# Substitutions in a nanobody against a MORN repeat-containing protein

The target is a MORN repeat-containing protein from Myxococcaceae, and the sequence shown may be one domain of it.

Target sequence: MKRVPRGELSYDADDGLTYFEGEPFTGIARGEFIDGTLESEAEFREGLLWGHSRAWHGNGALAEEADYFQDVKHGVSREWSPEGVLQEETECEYGIVLSKRKWDEKGTLVEEYRLKETDSAYERLLQSRKVYGPSSA

Starting nanobody sequence: QVQLVESGGGLVQAGGSLRLSCAASGSISNLVLMGWYRQAPGKERELVAAIYRNGRRTYYADSVKGRFTISRDNAKNTVYLQMNSLKPEDTAVYYCAAFEDGEPEDYWGQGTQVTVSS

Predicted complex (target, then binder):
């Protein structure tokens, strides 16, 4: 899989795709802090975020990870403090949040959300399933 | 915070056309789905059309397929609904809505009236 510095990629606002050397990018985009240490890695297919993504704090601790399908979150996302404390966990399907939990710096659960069938977002989930389709998963 | 402002509504004769616009402002980099809903008096709000940022994926309600076209100008952070061959049944307040990837909150505009006379 091709690994490319993020600065060599370009985003086309007209079609919403990310390009490398004139073609929709497939590979891993790598971002670096000013000192050259790894800041981020993100998988792309055909110009879209697609696969696993990670980002790190400046001290080298994992800051975020997420799974994407065709540019939207699809799967589990997590966020950590620079000290390594899990602060947020989100489950998404086609960008729609199914559940989200947040913890404080002591690890105490301070917020919990779960999508209900009575929420307007539930109708958007059903419609996104039609747009992305089961055969597109 | 994101704010949405609709424009382009009005009165039109059946068979006519209107173009609605929805301009988004604020922290908009994470908006991945925008759409148009409509609500006629005494009826529930229904999704009319939606468009994703990436790949230009779209959705249309069956009642508007072939007559309405949704489009998105990401540089202007604006979504359009071209409404052709309008029918009296299309009369409603049209609302723009937008959704962030991975966030449960919705953003809604104030609505714009579309009235189609016989």

All structures here are models, and whether a substitution strengthened, weakened or preserved binding was likewise judged by computation, not by experiment.

## Phe99Asn and Asp106Lys

The first candidate changed two CDR3 residues of the binder that both met the target's Arg124. Phe99 packed against that arginine, while Asp106 formed a salt bridge with it and a hydrogen bond to the target's Ser120.

The candidate came out behind the starting design in the prediction, so the start remained the running best. In the model, Asn99 had no lasting contact with the target, and Lys106 placed a positive charge near the positive Arg124. The nanobody also shifted on the target. Repulsion between like charges probably contributed, but the two substitutions were not separated.

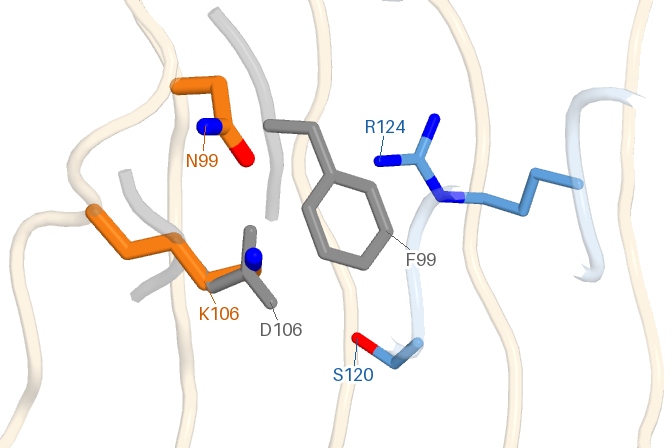
Phe99Asn and Asp106Lys beside the target's Ser120 and Arg124, with old side chains in gray, new ones in orange and target residues in blue. These views use one predicted model apiece and draw its polar contacts as dashes; the text follows the consensus of the predictions, so the two can differ.

## Asn54Val, Phe99Trp and Asp106Tyr

This candidate returned to positions 99 and 106 and added Asn54, a CDR2 residue that packed on the target's Leu48. Phe99 and Asp106 again began with their contacts to Arg124, and Asp106 with its hydrogen bond to Ser120.

Predicted affinity fell by a large margin, and the running best was unchanged. Val54 still packed on Leu48 and Trp99 still packed on Arg124. Tyr106 also lay against Arg124, but the salt bridge and the hydrogen bond to Ser120 were gone. Losing a negative charge opposite an arginine is a likely part of the cause, though three substitutions came together and none can be blamed alone.

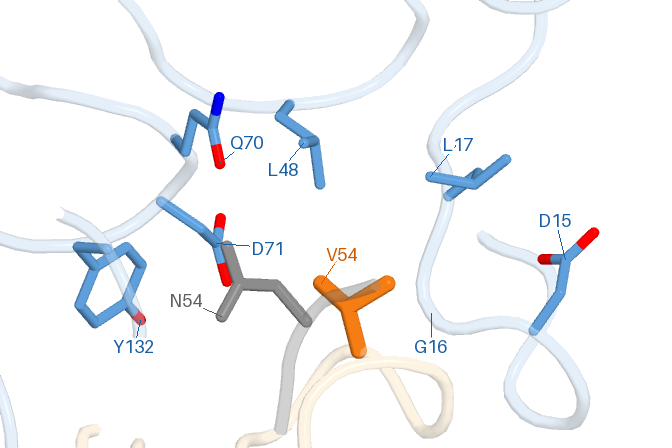
Asn54Val in CDR2, near the target's Leu48, Asp71 and Tyr132.

## Glu103Asp

Here a single CDR3 residue changed. Glu103 of the binder made a salt bridge with the target's Lys100, and aspartate keeps the negative charge on a side chain one carbon shorter.

The candidate ranked lower than the running best, which stayed as it was. Asp103 made only slight contact with Val97 and Lys100, and the salt bridge disappeared. Asn54, some way off in CDR2, also lost its packing on Leu48. The shorter side chain probably could not hold the lysine as well, so charge alone seems not to be enough here.

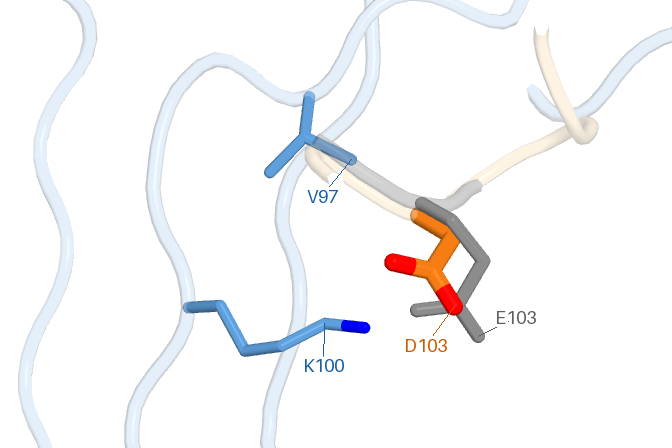
Glu103Asp opposite the target's Val97 and Lys100.

## Gly55Val and Pro104Ile

Gly55, in CDR2, had only a marginal contact with the target's Asp15. Pro104, in CDR3, packed on Val97 and Tyr113 of the target. Both were replaced by branched hydrophobic residues.

This time the modelled interaction got stronger, and the pair was carried forward in a new running best. Val55 still made little contact, now with Asp14 and Asp15. Ile104 kept its packing on Val97 and Tyr113 and added Lys100. The larger hydrophobic surface at position 104 may account for the gain, but Val55 arrived with it and its share is unknown.

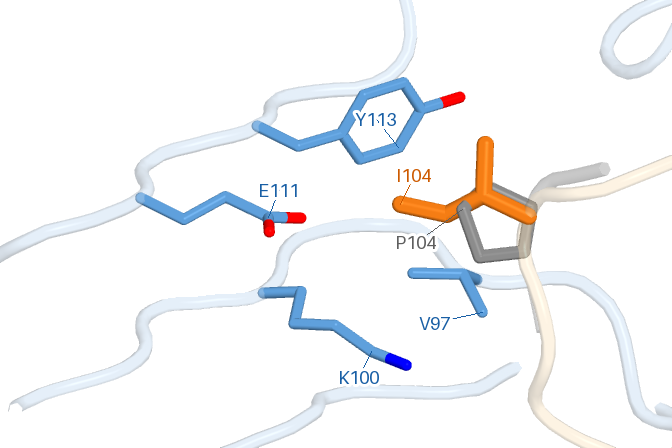
Pro104Ile beside the target's Val97, Lys100 and Tyr113.

## Asp101Asn and Gly102Phe

Two neighbouring CDR3 residues changed together. The side chain of Asp101 packed on the target's Val72 and Lys73 and formed a hydrogen bond to the backbone of Lys73. Gly102 paired with the target's Gly95, backbone to backbone.

The candidate was predicted to bind much worse, and the running best held. The model did not place either new residue reliably, so the contacts cannot explain the drop. Phenylalanine is far bulkier than glycine, which makes crowding at position 102 a reasonable suspicion, but this pair cannot settle the matter.

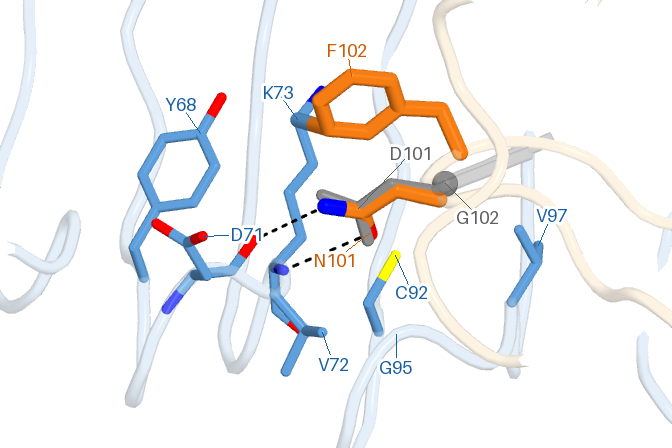
Asp101Asn and Gly102Phe near the target's Val72, Lys73 and Gly95.

## Gly102Asp

Now position 102 changed alone, from glycine, with its backbone pairing to Gly95, to a small, negatively charged residue.

The result was again a large fall in the prediction, leaving the running best in place. Yet Asp102 looked well connected: it kept the backbone bond to Gly95, formed salt bridges with Lys73 and Lys100, and packed on Lys73 and Cys92. Against this, it sat near the target's Glu88, which has the same charge, and in CDR2 Tyr52 lost its hydrogen bond to Ser128 while Arg57 lost its contacts with Val131. New contacts at position 102 may have come at the expense of CDR2.

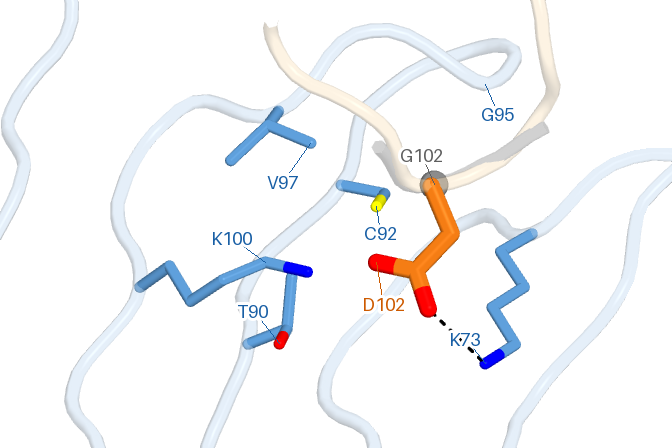
Gly102Asp among the target's Lys73, Cys92, Gly95 and Lys100.

## Gly102Tyr

The same glycine, still paired with Gly95, was next replaced by a large aromatic residue without a charge.

This candidate also ranked far lower, and the running best did not change. Tyr102 kept the backbone bond to Gly95, formed hydrogen bonds to Glu88 and Thr90, and packed on Lys73 and Thr90. Once more CDR2 paid: Tyr52 lost its bond to Ser128, Arg57 its packing on Val131, and Tyr59 its packing on Gln127. Since an uncharged residue fared as badly as aspartate, charge alone is unlikely to be the problem; any side chain may be too much here.

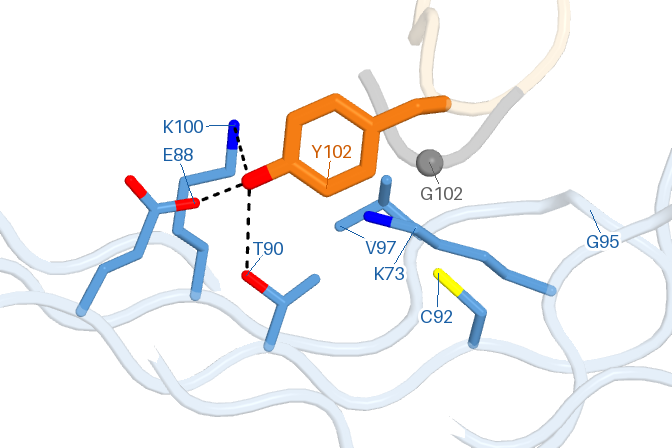
Gly102Tyr near the target's Lys73, Glu88, Thr90 and Gly95.

## Tyr52Glu

Tyr52, in CDR2, formed a hydrogen bond to the target's Ser128 and packed on Val131 and Tyr132. Glutamate replaced its aromatic ring with a charged, more flexible chain.

The candidate came out behind, so Tyr52 was retained in the running best. Glu52 made a hydrogen bond to Tyr132 but lost the packing and the bond to Ser128. Nearby, Arg53 lost its salt bridge with Asp71, while Asn54 gained packing on Gly16. The likeliest reason is that glutamate cannot replace the broad aromatic surface that tyrosine laid against Val131 and Tyr132.

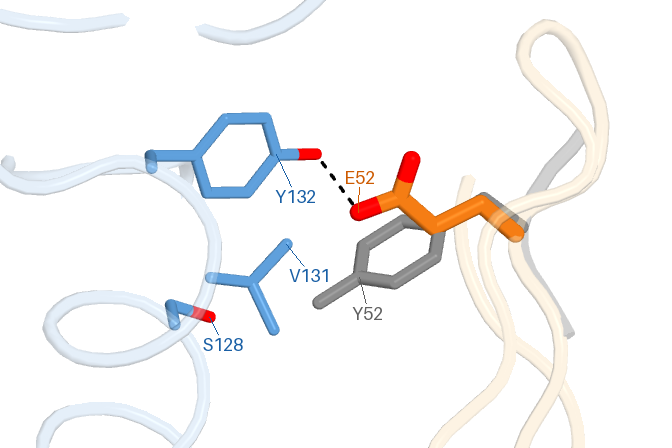
Tyr52Glu beside the target's Ser128, Val131 and Tyr132.

## Asp106Glu

In the running best at this point, Asp106 of CDR3 held its salt bridge with Arg124, but its hydrogen bond to Ser120 was no longer present. The substitution kept the charge and lengthened the side chain by one carbon.

Predicted affinity rose, and Glu106 became part of the new running best. It made the salt bridge with Arg124 and the hydrogen bond to Ser120 together. The extra length probably helps it serve both partners, and because this was the only change, the predicted gain belongs to it.

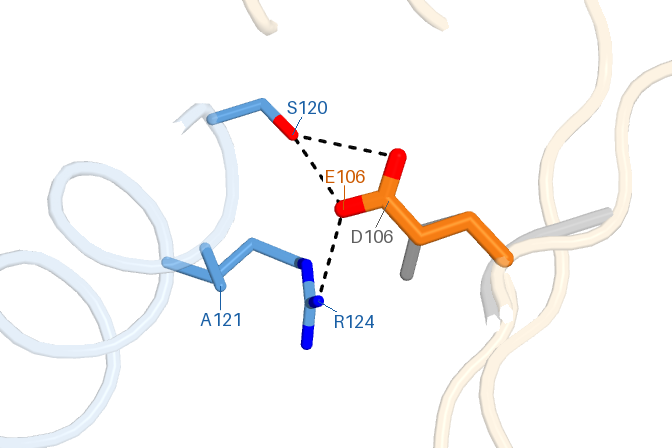
Asp106Glu opposite the target's Ser120 and Arg124.

## Val32Ile, Asn54Arg and Arg57Ile

Val32, in CDR1, packed on the target's Val72. In CDR2, Asn54 packed on Leu48, and Arg57 used its side chain for hydrogen bonds to Gln70 and the backbone of Val131, also packing on Val131 and Tyr132.

The combination was predicted to bind worse and was set aside. Ile32 repeated the old contact with Val72, and Ile57 kept the packing but not the hydrogen bonds. Arg54 formed a salt bridge with Asp71, just as Arg53 lost its own to the same residue. One salt bridge may simply have replaced another, with no net benefit, though the three changes cannot be weighed separately.

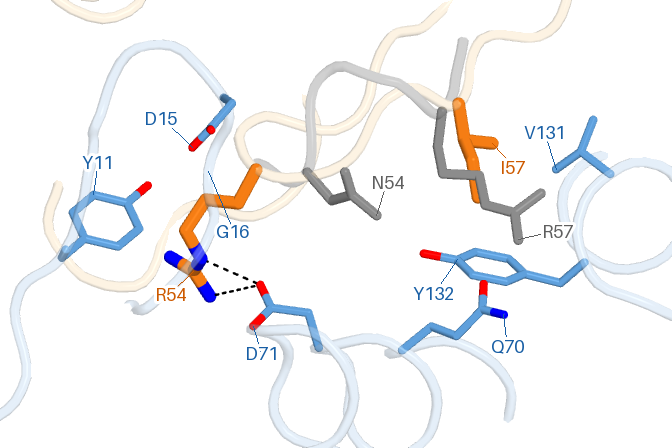
Asn54Arg and Arg57Ile near the target's Asp71, Val131 and Tyr132.

## Leu33Glu, Arg53Ile and Glu106Asp

Leu33, in CDR1, made a glancing contact with the target's Arg124. Arg53, in CDR2, held a salt bridge with Asp71, and Glu106 had its paired contacts with Ser120 and Arg124.

The prediction barely moved, and the running best was kept. Glu33 gained a salt bridge with Arg124, whereas Asp106 now made only weak contact with Arg124 and Ser120, and Ile53 had no stable contact. The new salt bridge may have offset what was lost, but the individual effects are hidden inside the combination.

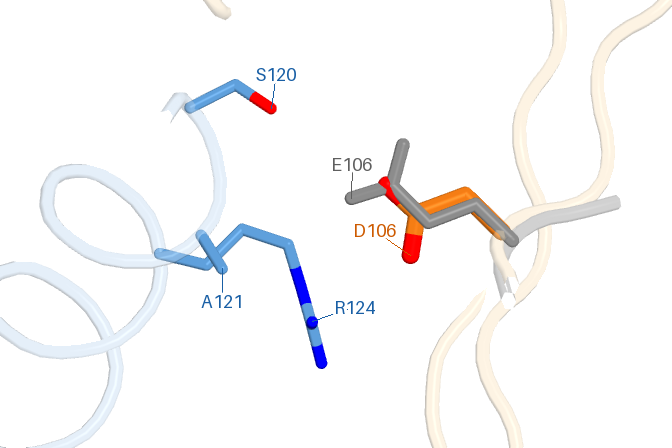
Glu106Asp beside the target's Ser120 and Arg124.

## Val55Ile and Glu106Ile

Val55, in CDR2, packed on the target's Asp15, and Glu106 still bonded to Ser120 and Arg124. Isoleucine was placed at both positions.

The modelled interaction became much weaker, and neither change was kept. Ile55 moved its packing to Tyr132. Ile106 lay against Arg124 but could offer neither a salt bridge nor a hydrogen bond. An uncharged side chain facing an arginine is the likelier weakness, although the change at position 55 was not tested apart.

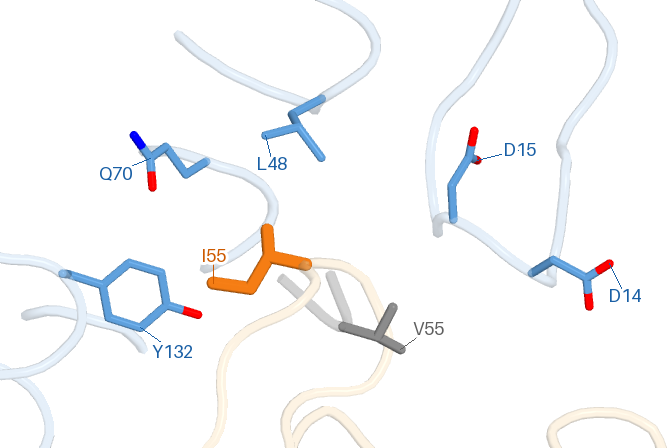
Val55Ile near the target's Asp15, Leu48 and Tyr132.

## Arg56Gly, Arg57Ile and Asp101Asn

Arg56, in CDR2, only grazed the target's Leu17. Arg57 had the hydrogen bonds and packing described above, and Asp101 of CDR3 packed on Val72 and Lys73 while bonding to the backbone of Lys73.

This candidate ranked higher, and all three substitutions entered the running best. Gly56 made no lasting contact, and Ile57 retained the packing on Val131 and Tyr132. Asn101 kept its earlier contacts and added a hydrogen bond to the backbone of Asp71. Tyr52 gained contacts with Val72, Ser128 and the backbone of Tyr94, while Arg53 lost its salt bridge. Removing a negative charge near Asp71 may have helped, but credit cannot be divided among the three.

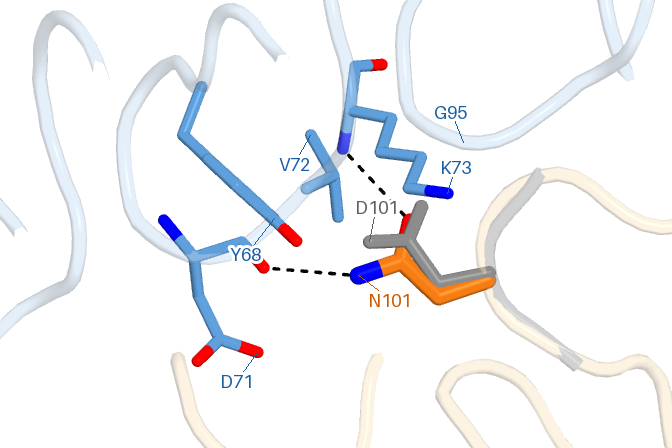
Asp101Asn near the target's Asp71, Val72 and Lys73.

## Gly102Lys

Position 102 was tried with a long, positively charged side chain in place of the glycine that paired with Gly95.

The candidate fell far behind in the prediction, and glycine stayed. The nanobody adopted a different placement, in which Lys102 formed a salt bridge with Asp71, packed on Gly16 and bonded to its backbone. The pairing with Gly95 was lost. Favourable contacts of its own did not rescue the lysine, which again suggests that a side chain here disturbs the wider fit.

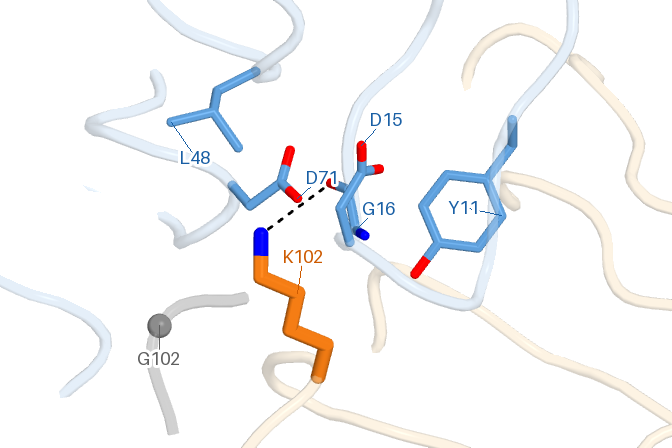
Gly102Lys near the target's Gly16 and Asp71, with the old binder laid onto the new placement.

## Ile57Leu and Tyr59Leu

Both residues lie in CDR2. Ile57 packed on the target's Val131 and Tyr132, and Tyr59 on Gln127 and Val131.

The two changes left the prediction nearly level, so the running best was not replaced. Leu57 made the same contacts as isoleucine, and Leu59 spread over Arg124, Gln127, Ser128 and Val131. Tyr37 gained contacts with Ser120 and Arg124, while Tyr52 lost its packing on Ser128. Leucine and isoleucine are similar in size and polarity, which fits the small effect at position 57.

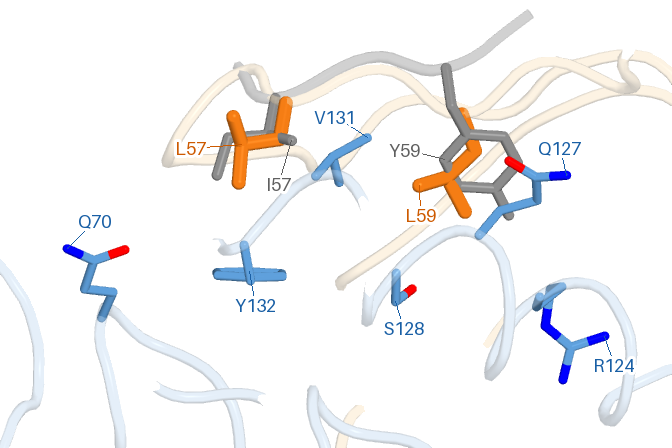
Ile57Leu and Tyr59Leu near the target's Gln127, Val131 and Tyr132.

## The final design

The overall best was the candidate that introduced Gly56, Ile57 and Asn101, built on Val55, Ile104 and Glu106. It ranked far above the starting design in the prediction.

Final nanobody sequence: QVQLVESGGGLVQAGGSLRLSCAASGSISNLVLMGWYRQAPGKERELVAAIYRNVGITYYADSVKGRFTISRDNAKNTVYLQMNSLKPEDTAVYYCAAFENGEIEEYWGQGTQVTVSS

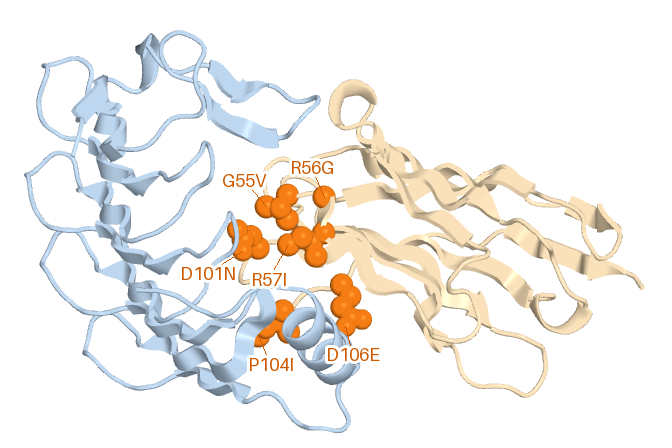
The whole final complex, with the target in pale blue, the binder in pale orange and the side chains that differ from the start as orange spheres.

## What this target wants from a binder

The predictions favor a CDR3 that matches the target's charges at the right length. Glutamate suits position 103, facing Lys100, and position 106, facing Arg124 and Ser120; in single changes, aspartate ranked lower at both. Lysine, tyrosine and isoleucine at 106 all appeared in candidates that fell, though always with other changes.

Position 102 gives the clearest warning: keep glycine. Aspartate, tyrosine and lysine each brought a large predicted loss on their own, even while making new contacts. Beside it, asparagine at 101 is promising for its hydrogen bonds to the target's backbone, and isoleucine at 104 for its hydrophobic packing, but both gains came in combinations.

In CDR2, position 52 favors tyrosine over glutamate. Position 57 seems to accept a hydrophobic residue against Val131 and Tyr132, although isoleucine there appeared in both a weaker and a stronger candidate. Positions 54, 55 and 99 touch the target, but their best side chains remain unresolved. The broader lesson is to avoid judging a substitution by its new contacts alone, since those can come at the cost of the fit elsewhere.